A minibinder against a Vibrio DUF2787 family protein

The target was a DUF2787 family protein from Vibrio.

Target sequence: MNISNVANPLSDRDLPISEALVSLIKKQLEAHLSNFNHYRSVTINFKDPRYSMEKGGYHPVEIRLEQVDDEWHFDYITDFCFDGSPYAELVKDIDWNVKEKQCYTMLSGWLSPSDSYELFELWQDNFISYVEMEVFDITVTTDA

Starting binder sequence: MEKEKVKELRFRIGEFTIDITVFRKNGFLVAEVNVKVDGKEVEASFPLQDFSREILKAIRELE

Structure prediction before any mutation:
């Protein structure tokens, strides 16, 4: 598998997607699909079935990758949360548009590239730890 | 139980200043936050993933 980080080392503003995250994604694709290279895009959902407003738990995460010129690139990474409203709605907490190099947060709106880089480092480290704890039910969906 | 400082962040939301210190504790990230406006402040500590909800809660407390 050749998952290219859309973030290119030629720009300081690219997200610092780690080898650990890439390896984690590859493992999940290989576990769920017999030949993921036949698809144009894949979406991976990480969901704690016990996450609720009352009990807390781990935020759902959705990661989408697309194949361009026989290389896989991250499209987006989205972290969801309950917003505290009485309607128990999941909303986007942090929306990393990797392809367009933009980051939107519920807390503060659009982030500068520098702030986005710093937040992503922390978010990624924390997310990887949660996946290693096996807190999520993981599903993969595909587009041909 | 020891915790290790990982990073410090500062955000501004309107008139509020939000100082975040992130620690690693037992493999997890925990945020310690100070939210300030007009000489008032609120401090809170929570798992990093909850930072948006907890910071918004702190802002509402100061309004």
């Amino acid at each position: 598998m050749n998952i290219s980080n859309v973030a290119n080392p030629l720009s300081d503003r690219d997200l610092p997607i780690s080898e650990a995250l890439v390896s984690l994604i590859k493992k999940q694709l290989e576990a769920h699909l017999s030949n993921f290279n036949h698809y144009r895009s894949v979406t991976i959902n990480f969901k704690d079935p016990r996450y609720s407003m009352e009990k807390g738990g781990y935020h759902p995460v959705e990661i989408r990758l697309e194949q361009v010129d026989d290389e896989w690139h991250f499209d987006y990474i989205t972290d969801f949360c309950f917003d505290g409203s009485p309607y128990a709605e999941l909303v986007k907490d942090i929306d990393w548009n990797v392809k367009e190099k933009q980051c939107y947060t519920m807390l503060s709106g659009w982030l500068s590239p520098s702030d986005s880089y710093e937040l992503f480092e922390l978010w990624q480290d924390n997310f990887i730890s949660y996946v290693e704890m096996e807190v999520f039910d993981i599903t993969v969906t595909t587009d041909a | 139980m020891e915790k290790e400082k990982v990073k410090e962040l500062r955000f501004r939301i309107g008139e509020f200043t939000i100082d975040i210190t992130v620690f690693r504790k037992n493999g997890f990230l925990v945020a310690e936050v100070n939210v300030k406006v007009d000489g008032k402040e609120v401090e809170a500590s929570f798992p990093l993933q909850d930072f948006s909800r907890e910071i918004l809660k702190a802002i509402r407390e100061l309004e």

All structures and binding outcomes described here were computed, not measured.

1. With binder edits F28→L + V33→A, predicted affinity was higher. On strand 3, F28 had only grazed target N126 and Y130, whereas leucine packed against target Y130 and M133. Position 33 made no stable contact either way, so the better hydrophobic fit at 28 was the likelier cause. This candidate became the parent sequence.

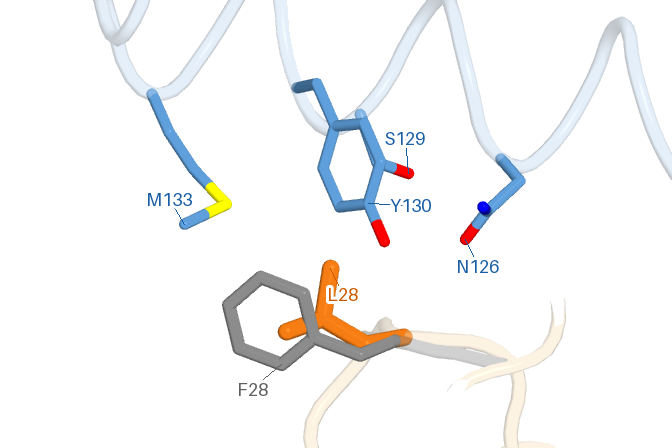
F28→L near target N126, Y130 and M133, with the old side chain gray, the new one orange and target residues blue. In every panel, a dashed line is a polar contact in that particular model; only those that persist from model to model count as bonds in the text.

2. I20→V + L56→M was expected to hurt and was dropped. On helix 1, L56 had rested against target L107, but methionine merely brushed M106 and L107. Binder F51 also lost target I94 and L119. Position 20 stayed off the interface, pointing to looser helix packing as the cause.

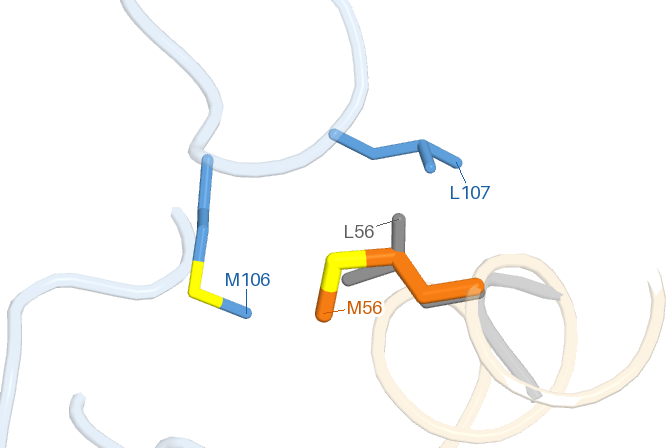
L56→M beside target M106 and L107.

3. K7→N + Q49→N + F51→L gave much lower predicted affinity and was discarded. N7 on strand 1 and N49 in a loop largely kept their predecessors' contacts. F51 on helix 1 had engaged target I94, L107 and L119, while the smaller leucine scarcely reached L119, plausibly leaving this patch underfilled. Binder G27 also lost its backbone hydrogen bond to target S129.

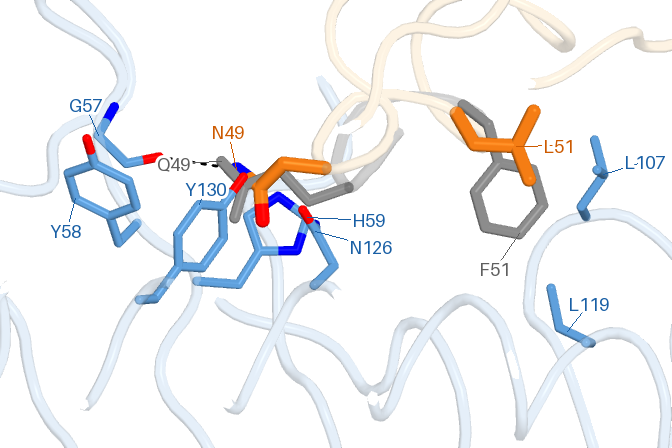
Q49→N + F51→L with target G57, H59, L107 and L119.

4. R24→Y + G27→L + I55→K was predicted to be strongly deleterious and was rejected. No reliable complex was obtained. Strand 2 residue R24 had formed a salt bridge with target D125, loop residue G27 had bonded to S129, and helix residue I55 had contacted L107. Losing the charge pair, crowding the loop or placing lysine against leucine could each have contributed.

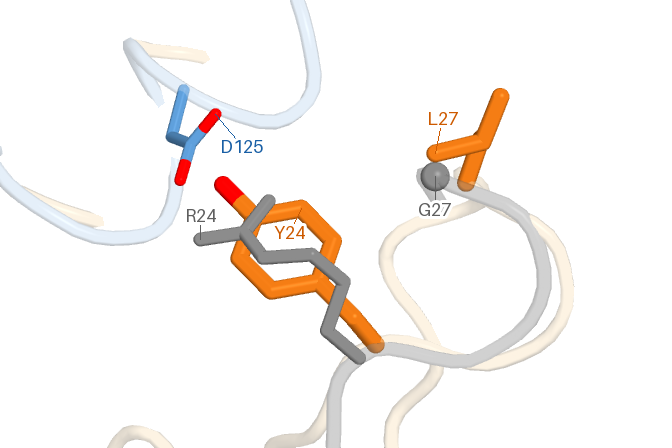
G27→L + R24→Y near target D125, overlaid on the parent sequence's pose.

5. I20→V + L48→F + L56→R was expected to help. Loop residue L48 had contacted target L122, and the larger aromatic ring extended this to W123 and N126. Position 56 switched from target L107 to M106, while 20 remained uninvolved. Both new contact patterns may have mattered, and all three edits entered the parent sequence.

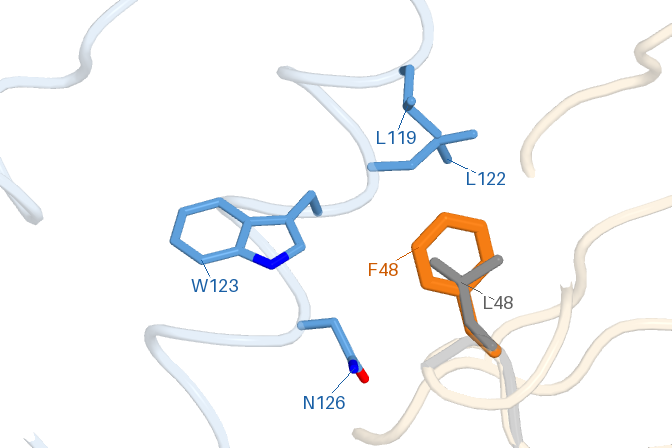
L48→F against target L119, L122, W123 and N126.

6. Predicted affinity fell sharply with V6→F + V22→S, which was not kept. The binder's position could not be modelled confidently. V22 on strand 2 had packed against target L122, which V6 on strand 1 only skimmed. Serine probably covered that leucine poorly, although the bulk of F6 may also have interfered.

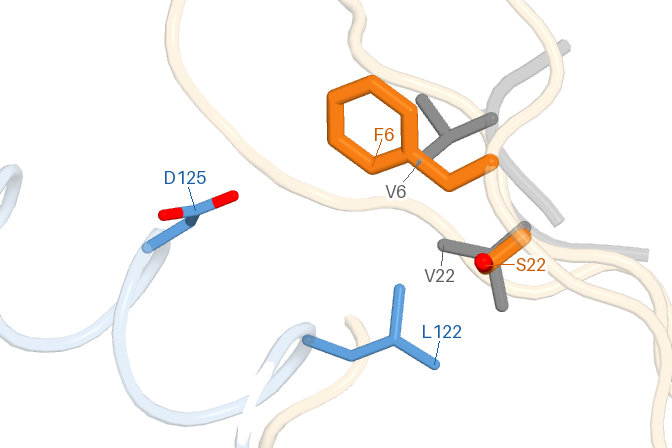
V22→S + V6→F near target L122 and D125.

7. L28→M + Q49→L was expected to hurt substantially and was set aside. M28 kept target Y130 but lost M133. Q49 had hydrogen-bonded to the backbone of target G57 and H59, which a leucine side chain cannot do. L49 instead lay against Y58 and H59, bonding to H59 through its own backbone. Binder G27 and L29 also lost their bonds to target S129 and N126, suggesting a wider loosening.

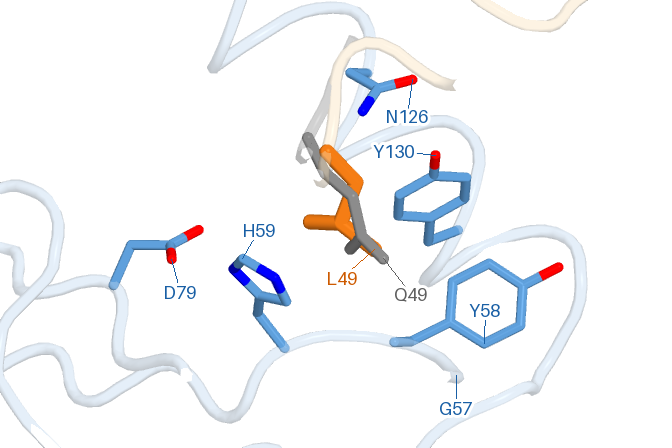
Q49→L among target G57, Y58, H59 and Y130.

8. L28→V + S52→N was predicted to be beneficial and became the parent sequence. Valine preserved the packing on target Y130 and M133. On helix 1, asparagine kept serine's hydrogen bond to target D93 and added contacts with M106 and L107. Binder R53 gained a bond to the target F82 backbone and packed against D83. These gains apparently outweighed binder F51 losing target I94 and L119, and F48 losing N126.

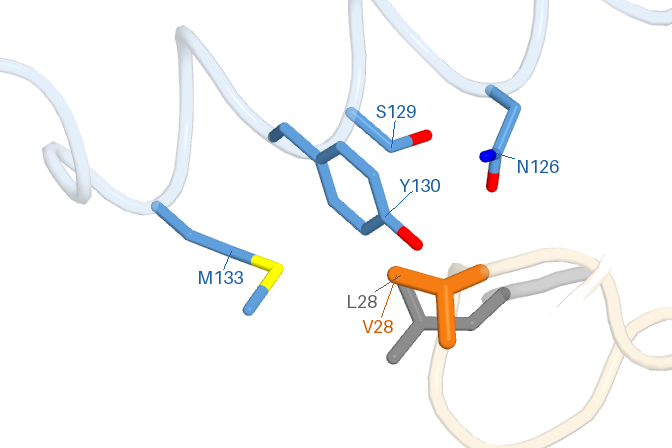
L28→V beside target N126, Y130 and M133.

9. The helix edits R53→Q + I55→V + R56→L were predicted to be neutral and were not adopted. Q53 kept the bond to target F82, exchanging D83 for contacts with C81 and M106 and a bond to H59. V55 still met target L107, and position 56 moved from M106 to L107. The exchanges seemed to balance.

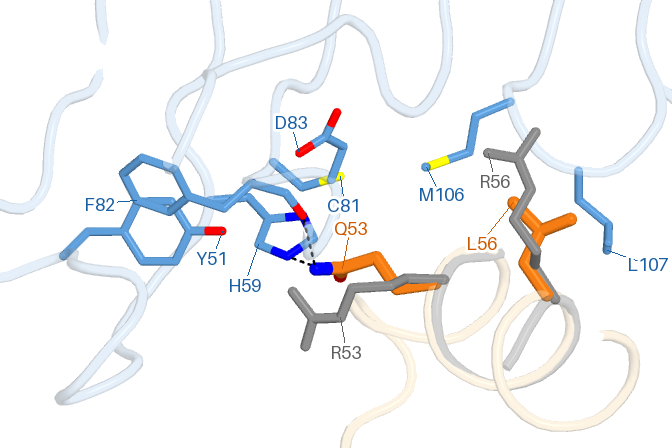
R53→Q + R56→L near target H59, F82, D83, M106 and L107.

10. For K5→Y + N52→Y + R56→M, predicted affinity was far lower, and the parent sequence stood. Position 5 on strand 1 made no lasting contact. Y52 retained target M106 and L107 but lost the D93 bond, and M56 moved from M106 to L107. Binder R53 released target F82 and D83, perhaps displaced by the neighbouring ring.

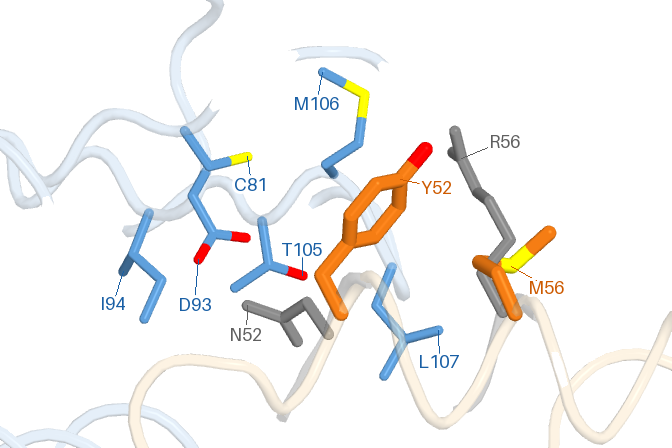
N52→Y + R56→M around target D93, M106 and L107.

11. V6→F + I13→V + F48→A was expected to hurt badly and was rejected. It yielded no trustworthy binding mode. Alanine removed the ring that had covered target L122 and W123, and valine shortened a strand 1 contact with L107. Because F6 had also appeared in candidate 6, the loss could not be assigned to position 48 alone.

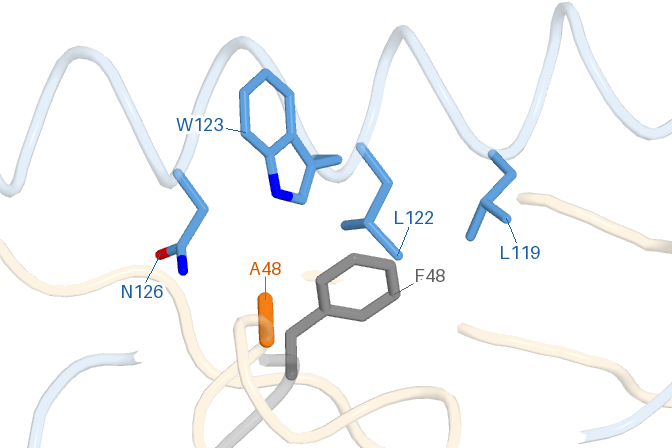
F48→A facing target L119, L122 and W123.

12. N52→R + R56→M was predicted to be highly deleterious and was discarded. R52 replaced the hydrogen bond to target D93 with a salt bridge but lost M106, as did M56, which shifted to L107. Binder K7 and L9 lost their respective salt bridge and packing with target E118. The new charge pair evidently did not compensate, possibly because arginine was too long.

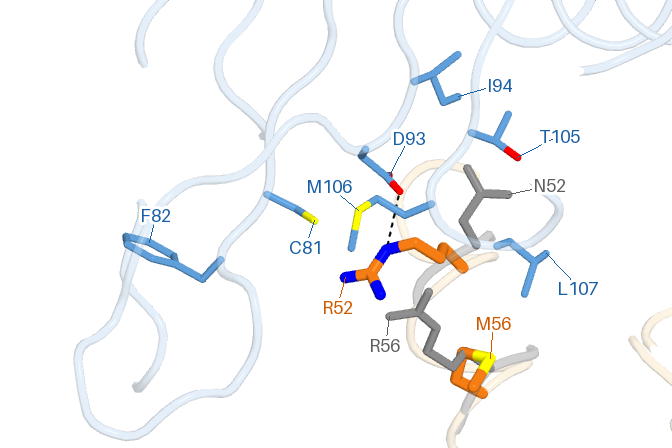
N52→R + R56→M near target D93, M106 and L107.

13. V28→L + N52→F lowered predicted affinity markedly and was dropped. L28 made the same contacts as valine. F52 packed against target I94, T105, L107 and L119 but gave up D93 and M106, while binder F11 lost target L107. Since leucine had served earlier at 28, the bulky, nonpolar F52 was the stronger suspect.

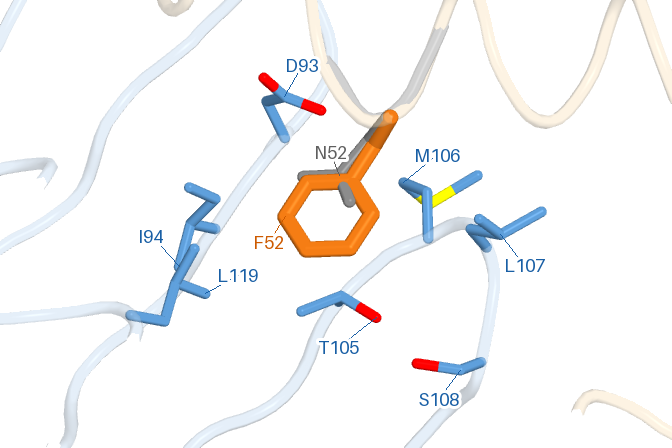
N52→F among target D93, I94, T105, L107 and L119.

14. With L9→D + N52→Q + I59→M, predicted affinity was much lower, and none of the edits was retained. The docking was too uncertain to assign contacts. L9 on strand 1 had packed against target E118 and L122, where aspartate would face a like charge and a hydrophobic surface. Lengthening the amide at 52 may have added to the damage; helix residue I59 had only brushed target L107.

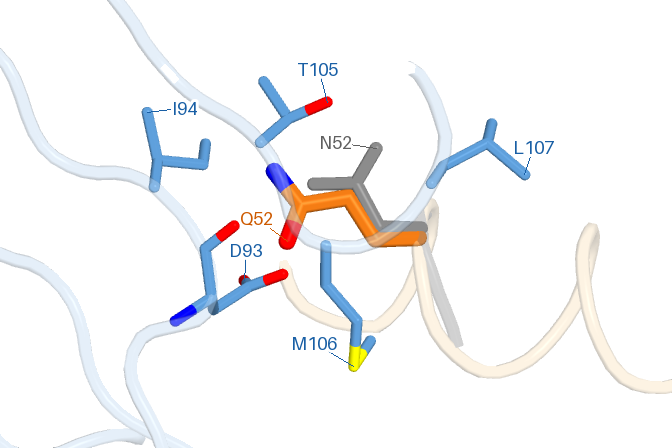
N52→Q near target D93, M106 and L107, overlaid on the parent sequence's pose.

15. N52→V + I55→V was expected to hurt and was not carried forward. V52 contacted target D93, I94 and T105 through L107, but could not hydrogen-bond through its side chain. Binder R53 again lost target F82 and D83. V55 kept L107 and had been tolerated in candidate 9, which implicated position 52.

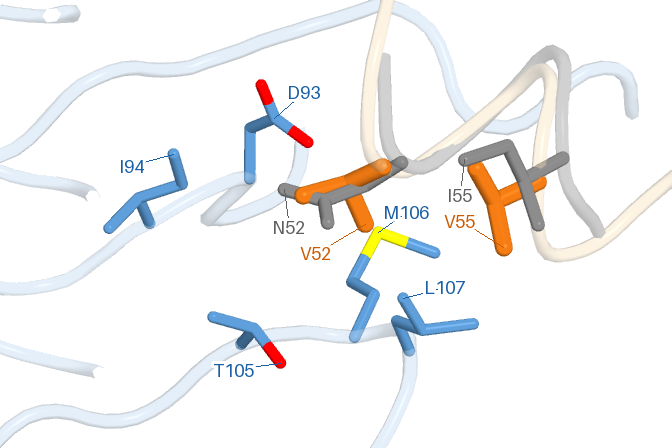
N52→V + I55→V with target D93, I94, T105, M106 and L107.

16. L9→S + F48→S was predicted to be severely deleterious and was rejected. No dependable complex emerged. Both original side chains had packed against target L122, with L9 also meeting E118 and F48 meeting W123. Two small polar replacements probably left that helix face uncovered.

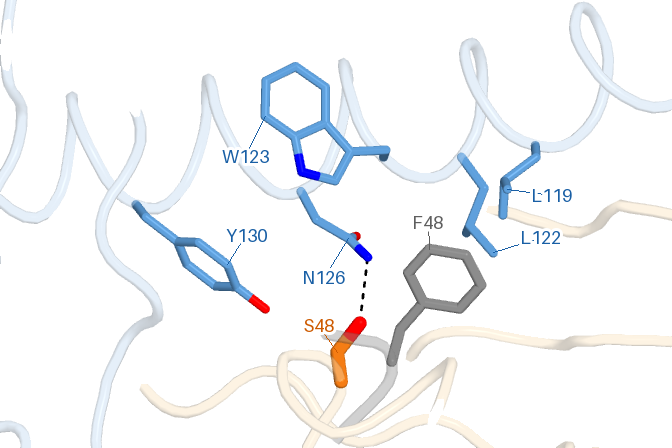
F48→S opposite target L119, L122 and W123.

Candidate 8 was the best overall, with a confidently modelled interface and much higher predicted affinity than the start. It carried I20→V + F28→V + V33→A + L48→F + S52→N + L56→R.

Final binder sequence: MEKEKVKELRFRIGEFTIDVTVFRKNGVLVAEANVKVDGKEVEASFPFQDFNREIRKAIRELE

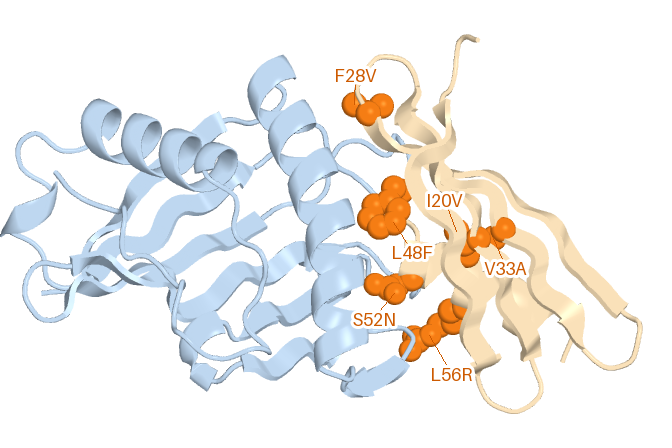
The final complex, with the target pale blue, the binder pale orange and side chains differing from the start shown as orange spheres.

The predictions favored hydrophobic cover of target L122 and W123, supplied by binder L9, V22, L29 and an aromatic F48. They favored valine or leucine at binder 28 against target Y130 and M133, and nonpolar F11, I13 and I55 around target L107. Polar links completed the modelled interface: binder K7 to target E118, R24 to D125, the G27 and L29 backbones to S129 and N126, Q49 to G57 and H59, and R53 to F82. Binder 52 was best served by a short hydrogen-bonding side chain facing target D93, preferably asparagine.

Although no edit was tested alone, the predictions argued against small or polar residues at binder 9, 22 and 48, and against long, aromatic or nonpolar ones at 52. Candidates with phenylalanine at 6, leucine at 49 or 51, or methionine at 56 also had lower predicted affinity.